# Shaping a nanobody interface against a ThiamineS protein

The target is a ThiamineS protein from Eubacteriales, and the sequence used here may represent a single domain of it. The binding site is largely helical, mixing hydrophobic side chains with charged ones, many of them acidic, and it extends onto neighbouring loops.

Target sequence: MDKPDRIRVFIRYLGVVRLLSGRRGDILEFSQPVTVARVLQHLEELLPDPVFKEVDRQTLVLSPEPGAPGMALRIPDDQDKMVHNGNCLTVVTPVTGG

Starting nanobody (VHH) sequence: QVQLVESGGGLVQAGDSLTLSCAASGRSLSYYNMGWFRQHPGKEREFVASISASDGSTYYADSVKGRFTISRDDVKNMVYLQMNSLKPEDTAVYYCAAQSKLLDPLARGYYQYWGQGTQVTVSS

Modelled complex:
Amino acid sequence: MDKPDRIRVFIRYLGVVRLLSGRRGDILEFSQPVTVARVLQHLEELLPDPVFKEVDRQTLVLSPEPGAPGMALRIPDDQDKMVHNGNCLTVVTPVTGG
Amino acid sequence: QVQLVESGGGLVQAGDSLTLSCAASGRSLSYYNMGWFRQHPGKEREFVASISASDGSTYYADSVKGRFTISRDDVKNMVYLQMNSLKPEDTAVYYCAAQSKLLDPLARGYYQYWGQGTQVTVSS
């Protein structure tokens, strides 16, 4: 097999995690395509503990690229879904009508 | 980053009991599902037991079910493996490991923090 190229995974924060982290997103780099679980492990290392603790309460949406329509993930059920170069994981606070 | 240190290994006879301890430092265990793995000479590490951070659910390999019990004490930041009715085939280096509490405790490939291991030897 050829040596894998580096891949970039875009992270978007919409809602509580954006407020707590103070930023709109992150770019993660990997040596090969990775699973959603691996992305979450990297986010845990990147984000301060109080911020990452809130990720458990958020909706995760995986999309082909930033801004594209995506698929809501169910963790841990979807933890092994593959994430490829250019894909975006959006961490969004669910909105509940009153 | 969590650091994990196992203790309690040793030489025992078949039928004996032994308790392994895993001391965690640097971060609260409340962030982690915890597991015990073991490695027989010349073999790959295999899953032994795990315990969920979220609800305390426990999981066991078939080969140890009914004999081993995993537990955690988040106040003391400790994880334990009680091993009863030990057999020579339980001889291995035992490792404590941690993974994000967001993940499936049975997802054995996602344990990312590891102790150095403690030797358990069971003679016949």

All structures and binding outcomes described here are computational estimates, and none has been measured. Residues are numbered sequentially along each chain, without an antibody numbering scheme. Each candidate is made from, and compared with, the best design so far, called the reference. Changes are always in the binder, whose binding loops are CDR1, CDR2 and CDR3.

## CDR1 and CDR3 across the site

The first candidate carries Tyr31→Leu in CDR1, where the tyrosine rests against target Asp49 and Lys53. It is predicted to bind far better and becomes the reference. Leucine keeps both contacts, while binder Tyr32 and Tyr113 gain hydrogen bonds to target Glu44. The smaller side chain may let the neighbouring residues settle closer to that glutamate.

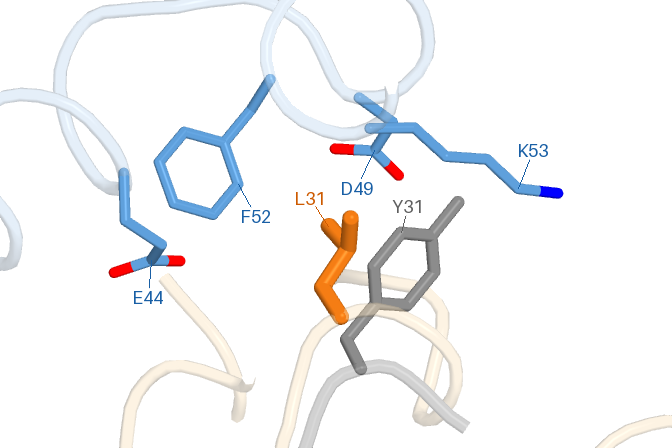
Tyr31→Leu near target Glu44, Asp49, Phe52 and Lys53, with the old side chain in gray, the new one in orange and target residues in blue. Dashes in these pictures mark polar contacts in a single prediction; a bond that most other predictions lack is treated as absent in the text.

Lys101→Arg/Asp104→Trp alters two CDR3 residues: the lysine forms a salt bridge with target Asp56, and the aspartate touches target Pro76 and makes a backbone hydrogen bond to Gln79. The pair ranks higher and is carried forward. Arginine retains the salt bridge and adds packing against target Phe52 and Lys53, whereas tryptophan repeats the aspartate's contacts. Binder Leu102 and Leu103 also reach target Val55 and Leu40, respectively. Broader packing is a plausible cause, although neither change is tested alone.

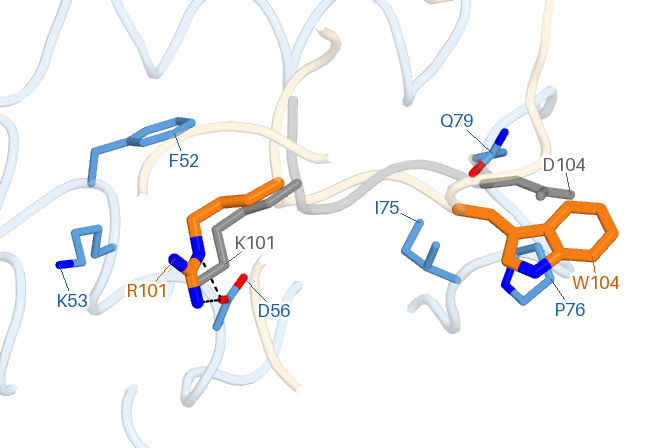
Lys101→Arg/Asp104→Trp with target Phe52, Lys53, Asp56, Pro76 and Gln79.

In Trp104→Asn/Gly109→Gln, the tryptophan beside target Pro76 and Gln79 is replaced along with a CDR3 glycine that grazes target Arg38. Predicted binding is about the same, and the reference stands. Asparagine preserves the contacts at 104, and Gln109 makes a backbone hydrogen bond to Arg38. The contacts at 104 therefore seem not to require a large ring.

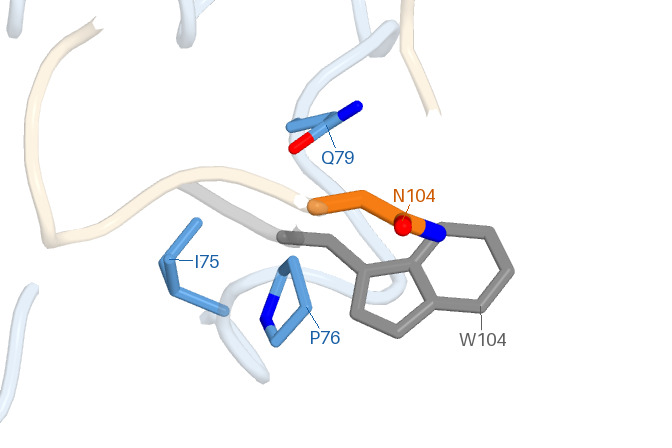
Trp104→Asn beside target Ile75, Pro76 and Gln79.

## The perimeter of the interface

Ser54→Thr adds a methyl group to a CDR2 residue in marginal contact with target Asp56. The result is a large predicted loss. Threonine is equally marginal, but binder Arg27, Ser100 and Arg101 lose packing against target Glu44, Gln41 and Phe52, respectively. The local contacts do not explain a loss of this size.

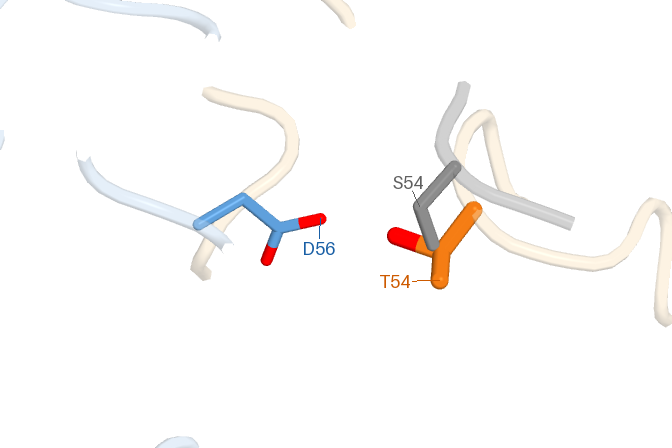
Ser54→Thr near target Asp56.

Gln99→Ile changes a CDR3 residue with no persistent target contact. This candidate ranks about level with the reference and is not adopted. Isoleucine also stays clear of the target. The same three packing contacts disappear as with Thr54, which suggests that their loss alone is not costly.

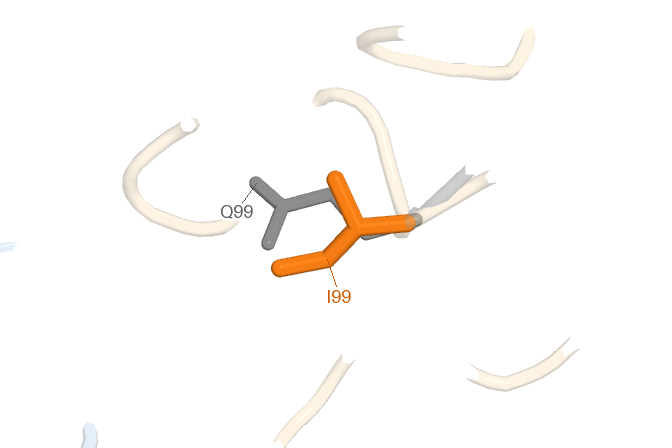
Gln99→Ile, with no target residue close enough to be drawn.

Arg27→Asn/Gly109→Gln replaces the CDR1 arginine that forms salt bridges with target Glu44 and Asp49, together with the glycine near target Arg38. The candidate is a much poorer predicted binder. Asn27 hardly reaches either acid, while Gln109 again bonds to Arg38 through the backbone. Because Gln109 is tolerated in its earlier pairing, removal of the long, positive side chain at 27 is the likelier cause.

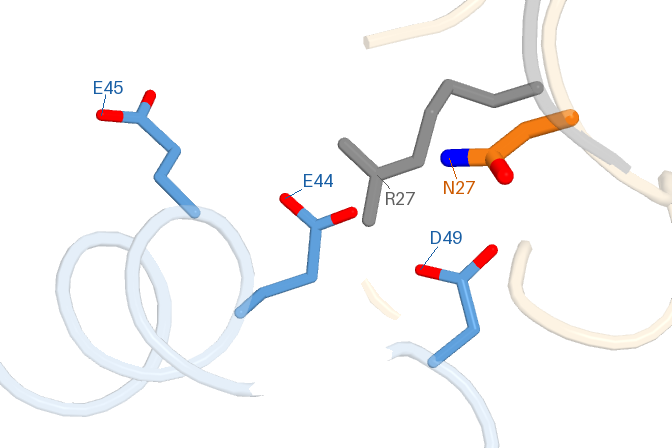
Arg27→Asn opposite target Glu44, Glu45 and Asp49.

Gln99→Ile/Trp104→Asn combines two earlier changes, at the glutamine that lies off the target and the tryptophan that meets target Pro76 and Gln79. Together they are predicted to bind better, and both enter the reference. Contacts at the two positions are unchanged, but binder Arg27 gains a hydrogen bond to the backbone of target Glu44, and binder Leu103 and Tyr110 regain contact with Gln79. These gains also occur in a neutral candidate, so they do not fully explain the result, which may depend on the combination.

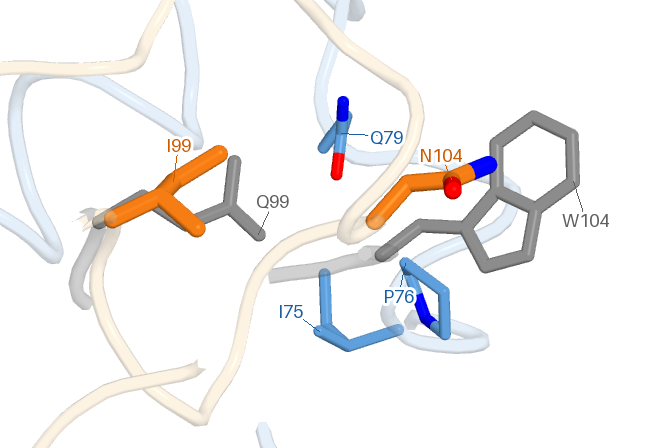
Gln99→Ile/Trp104→Asn with target Ile75, Pro76 and Gln79.

## CDR3 on the helical face

Leu102→Phe/Leu103→Trp enlarges two CDR3 leucines, the first lying against target Leu40, Phe52, Val55 and Asp56, and the second against Ala37, Gln41 and Gln79. The candidate ranks far lower. It cannot be placed reliably on the target, so no new contacts can be assigned. One or both rings may be too bulky for a surface that accommodates leucine.

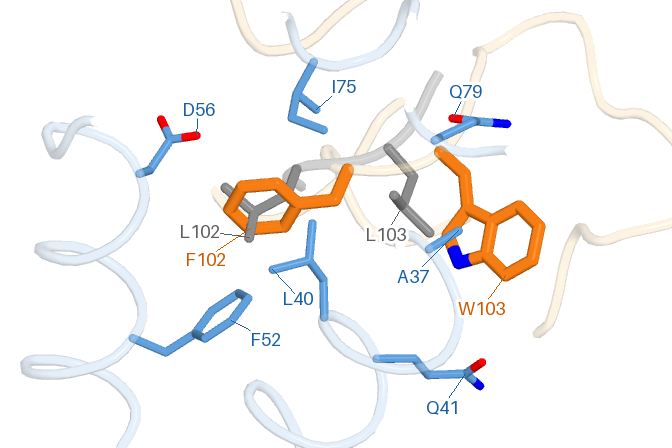
Leu102→Phe/Leu103→Trp among target Ala37, Leu40, Gln41, Phe52, Asp56 and Gln79.

Ser28→Phe/Tyr110→Phe changes a CDR1 serine that brushes target Asp49 and a CDR3 tyrosine that hydrogen-bonds to target Thr35 and Asp80 while contacting Ala37, Arg38 and Gln79. It is predicted to bind far worse. Phe28 gains packing and a backbone hydrogen bond with Asp49, but Phe110 keeps only the Ala37 contact and a backbone bond to target Gln41. The missing hydroxyl probably matters, as it may hold the ring in place, though Phe28 could also contribute.

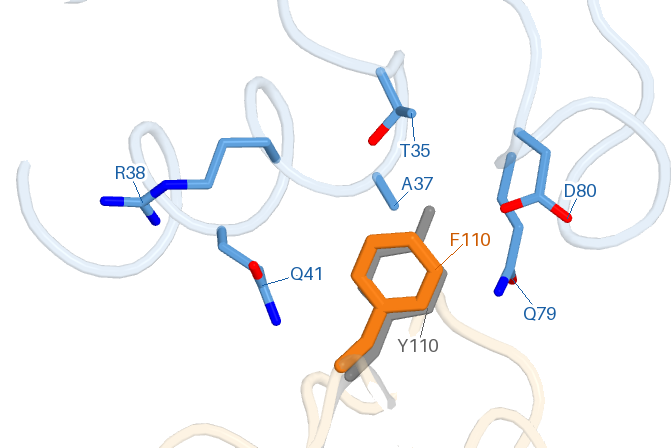
Tyr110→Phe with target Thr35, Ala37, Arg38, Gln41, Gln79 and Asp80.

Ser100→Trp/Arg108→Glu involves a CDR3 serine that just reaches target Phe52 and an arginine with no stable target contact. A large predicted loss follows. Trp100 covers target Leu40, Phe52, Val55 and Asp56, the patch used by binder Leu102, which loses its contact with Leu40. The tryptophan may compete with the leucine, and the charge reversal at 108, still off the target, could act indirectly.

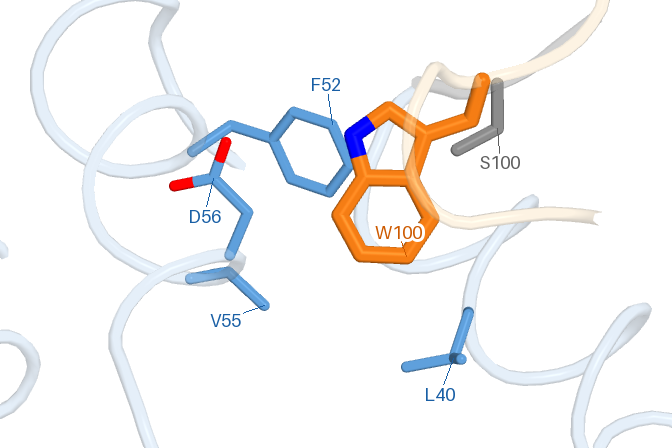
Ser100→Trp against target Leu40, Phe52, Val55 and Asp56.

Leu103→Phe alters only the leucine that sits against target Ala37, Gln41 and Gln79. This single change is predicted to be very harmful and leaves no dependable model of the complex. Since both side chains are hydrophobic, the position appears to select for size and shape.

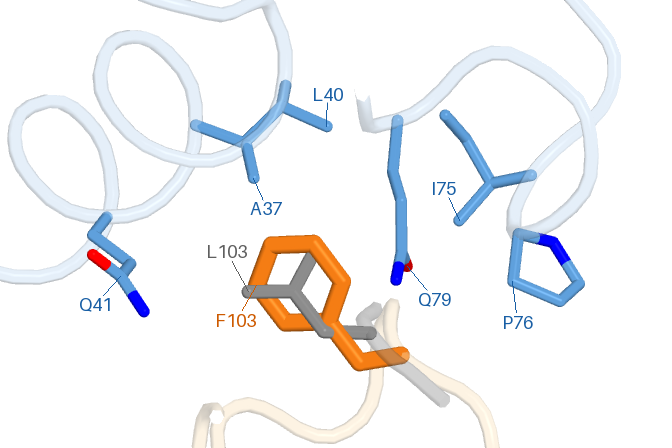
Leu103→Phe among target Ala37, Leu40, Gln41, Ile75 and Gln79.

## CDR1 and the flanks of CDR3

Leu31→Gln/Tyr113→Leu replaces the leucine against target Asp49 and Lys53 and the CDR3 tyrosine bonded to target Glu44. The candidate ranks far lower. Neither new residue holds a target contact, and Glu44 also loses its salt bridge with binder Arg27 and its hydrogen bond with binder Tyr32. The contacts around this glutamate seem interdependent, although the two changes cannot be separated.

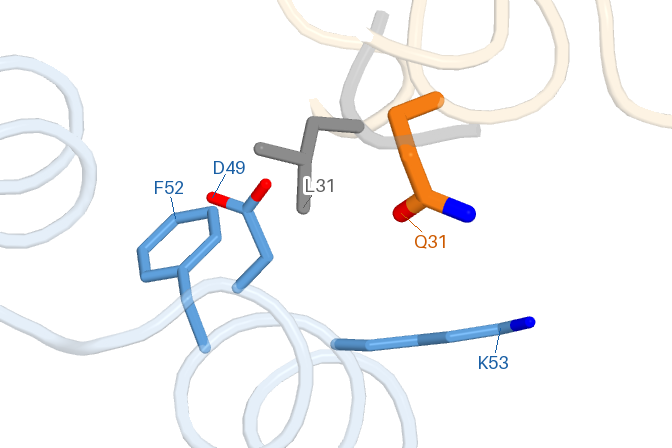
Leu31→Gln near target Asp49, Phe52 and Lys53.

Gln112→Leu changes a CDR3 residue that leans on target Gln41. It is predicted to be harmless but offers no gain, so the reference is retained. Leucine makes the same contact, and binder Tyr110 loses its packing against target Asp80. A polar side chain is apparently unnecessary at 112.

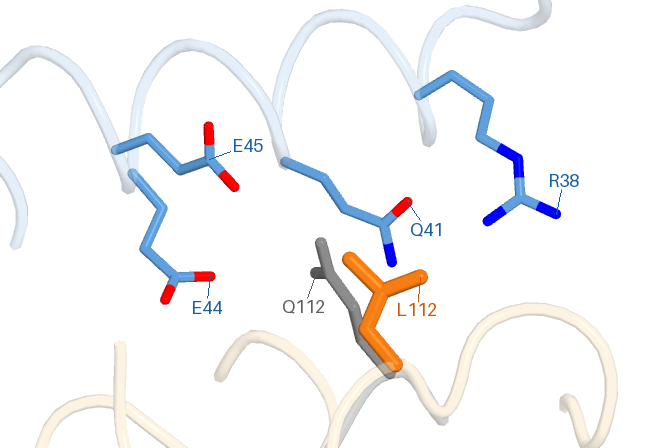
Gln112→Leu with target Arg38, Gln41, Glu44 and Glu45.

Tyr32→Val/Ser100→Tyr exchanges the CDR1 tyrosine bonded to target Glu44 and the serine at the edge of target Phe52. This is a far poorer predicted binder. Val32 loses touch with the target, while Tyr100 contacts target Leu40 and Phe52 and hydrogen-bonds to Asp56. Binder Leu102 loses both Leu40 and Phe52, so a ring at 100 again seems to displace it, possibly compounding the loss at Glu44.

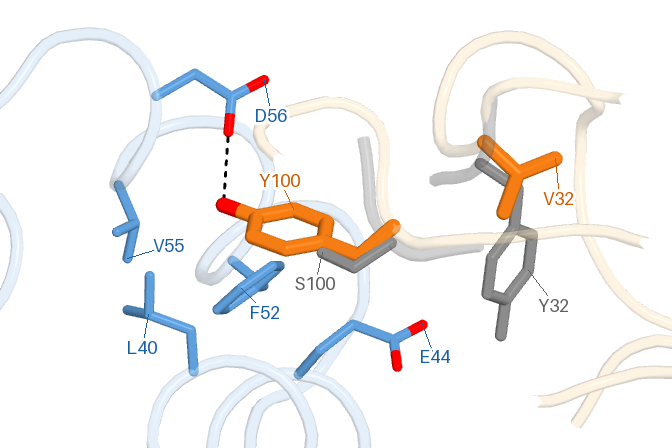
Tyr32→Val/Ser100→Tyr with target Leu40, Glu44, Phe52, Val55 and Asp56.

## The hydrophobic patch and its charged border

Leu102→Lys/Tyr110→Asp introduces charges in place of the leucine on target Leu40, Phe52 and Val55 and the tyrosine bonded to target Thr35 and Asp80. Predicted binding is far worse, and no reliable bound arrangement emerges. Burying lysine on a hydrophobic patch and bringing aspartate near Asp80 are both plausible penalties.

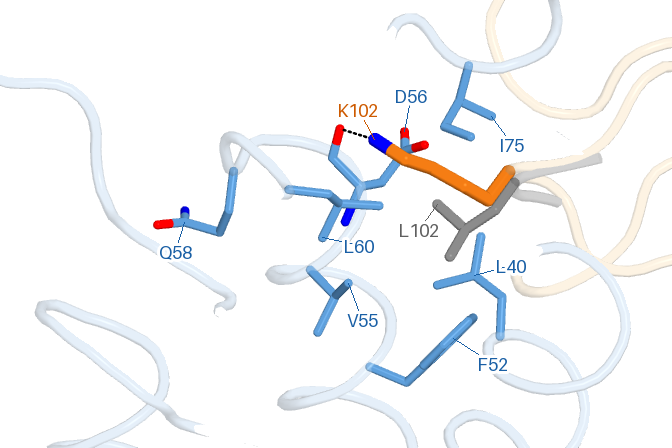
Leu102→Lys among target Leu40, Phe52, Val55, Asp56, Leu60 and Ile75.

Ser30→Arg/Ser100→Gly changes a CDR1 serine resting on target Lys53 and the serine that skims target Phe52. The candidate ranks lower. Arg30 makes only glancing contact with Lys53, and Gly100 has no lasting target contact. The lysine may repel the arginine, or glycine may make CDR3 too flexible.

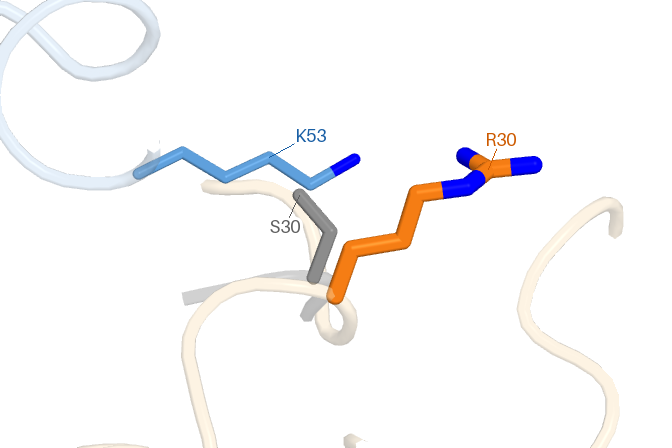
Ser30→Arg beside target Lys53.

Ser28→Thr/Leu103→Phe pairs a change at the serine bordering target Asp49 with one at the leucine on target Ala37, Gln41 and Gln79. It is predicted to bind far worse, and its placement on the target is uncertain. Phe103 has this effect alone and is probably sufficient here, with no sign of rescue by Thr28.

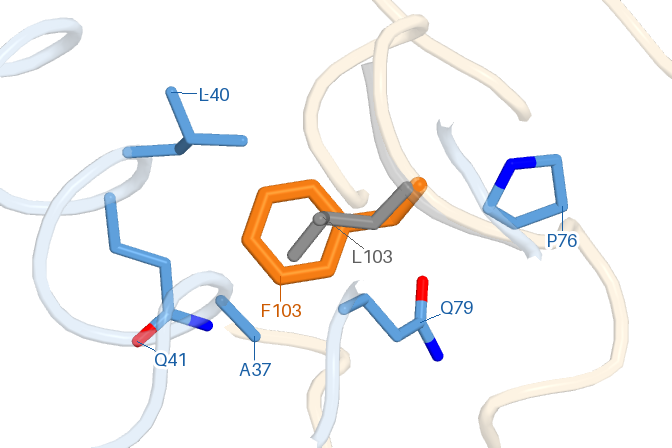
Leu103→Phe with target Ala37, Leu40, Gln41, Pro76 and Gln79.

Arg27→Glu/Tyr113→Arg alters the arginine paired with target Glu44 and Asp49 and the tyrosine that also bonds to Glu44. The outcome is a large predicted loss, without a trustworthy model of the complex. Glutamate at 27 would face two like charges, an explanation consistent with the Asn27 result, although Arg113 may share responsibility.

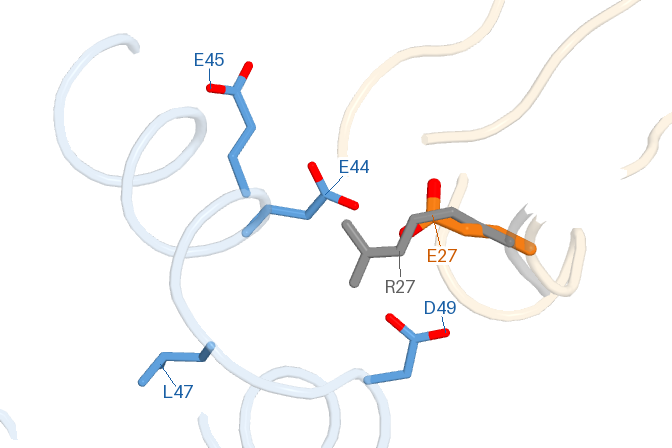
Arg27→Glu opposite target Glu44, Glu45, Leu47 and Asp49.

## The interface as a whole

The best design is the reference carrying Tyr31→Leu/Gln99→Ile/Lys101→Arg/Asp104→Asn. It is predicted to bind far better than the starting nanobody, and its interface is modelled with confidence.

Final sequence: QVQLVESGGGLVQAGDSLTLSCAASGRSLSLYNMGWFRQHPGKEREFVASISASDGSTYYADSVKGRFTISRDDVKNMVYLQMNSLKPEDTAVYYCAAISRLLNPLARGYYQYWGQGTQVTVSS

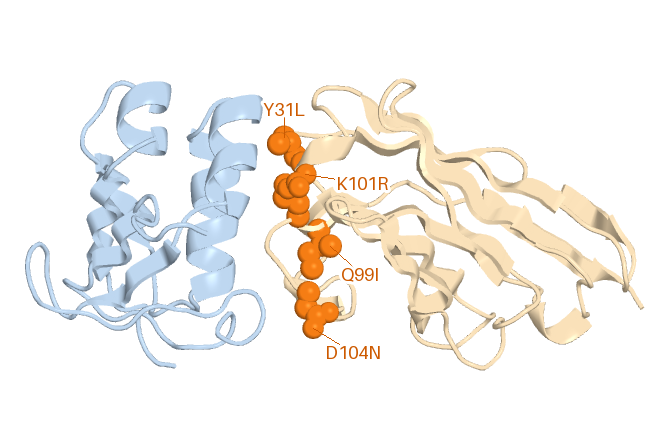
The final complex, with the target in pale blue, the binder in pale orange and side chains that differ from the start as orange spheres.

The predictions favor a binder with leucine at 102, over target Leu40, Phe52 and Val55, and at 103, against target Ala37 and Gln41. They favor tyrosine at 110, whose hydroxyl can reach target Thr35 and Asp80. The target's other acids suit complementary partners: binder Arg27 for Glu44 and Asp49, binder Tyr32 and Tyr113 for Glu44, and binder Arg101 for Asp56. Leucine is preferred to tyrosine at 31, while positions 99, 104 and 112 accept more than one kind of side chain.

Single changes argue against an aromatic ring at 103 and threonine at 54. With less certainty, because the evidence comes from paired changes, the predictions also disfavor large rings at 100, charges at 102 or 110, loss of the hydroxyl at 110, and removal of the positive charge or hydrogen-bond donors facing target Glu44.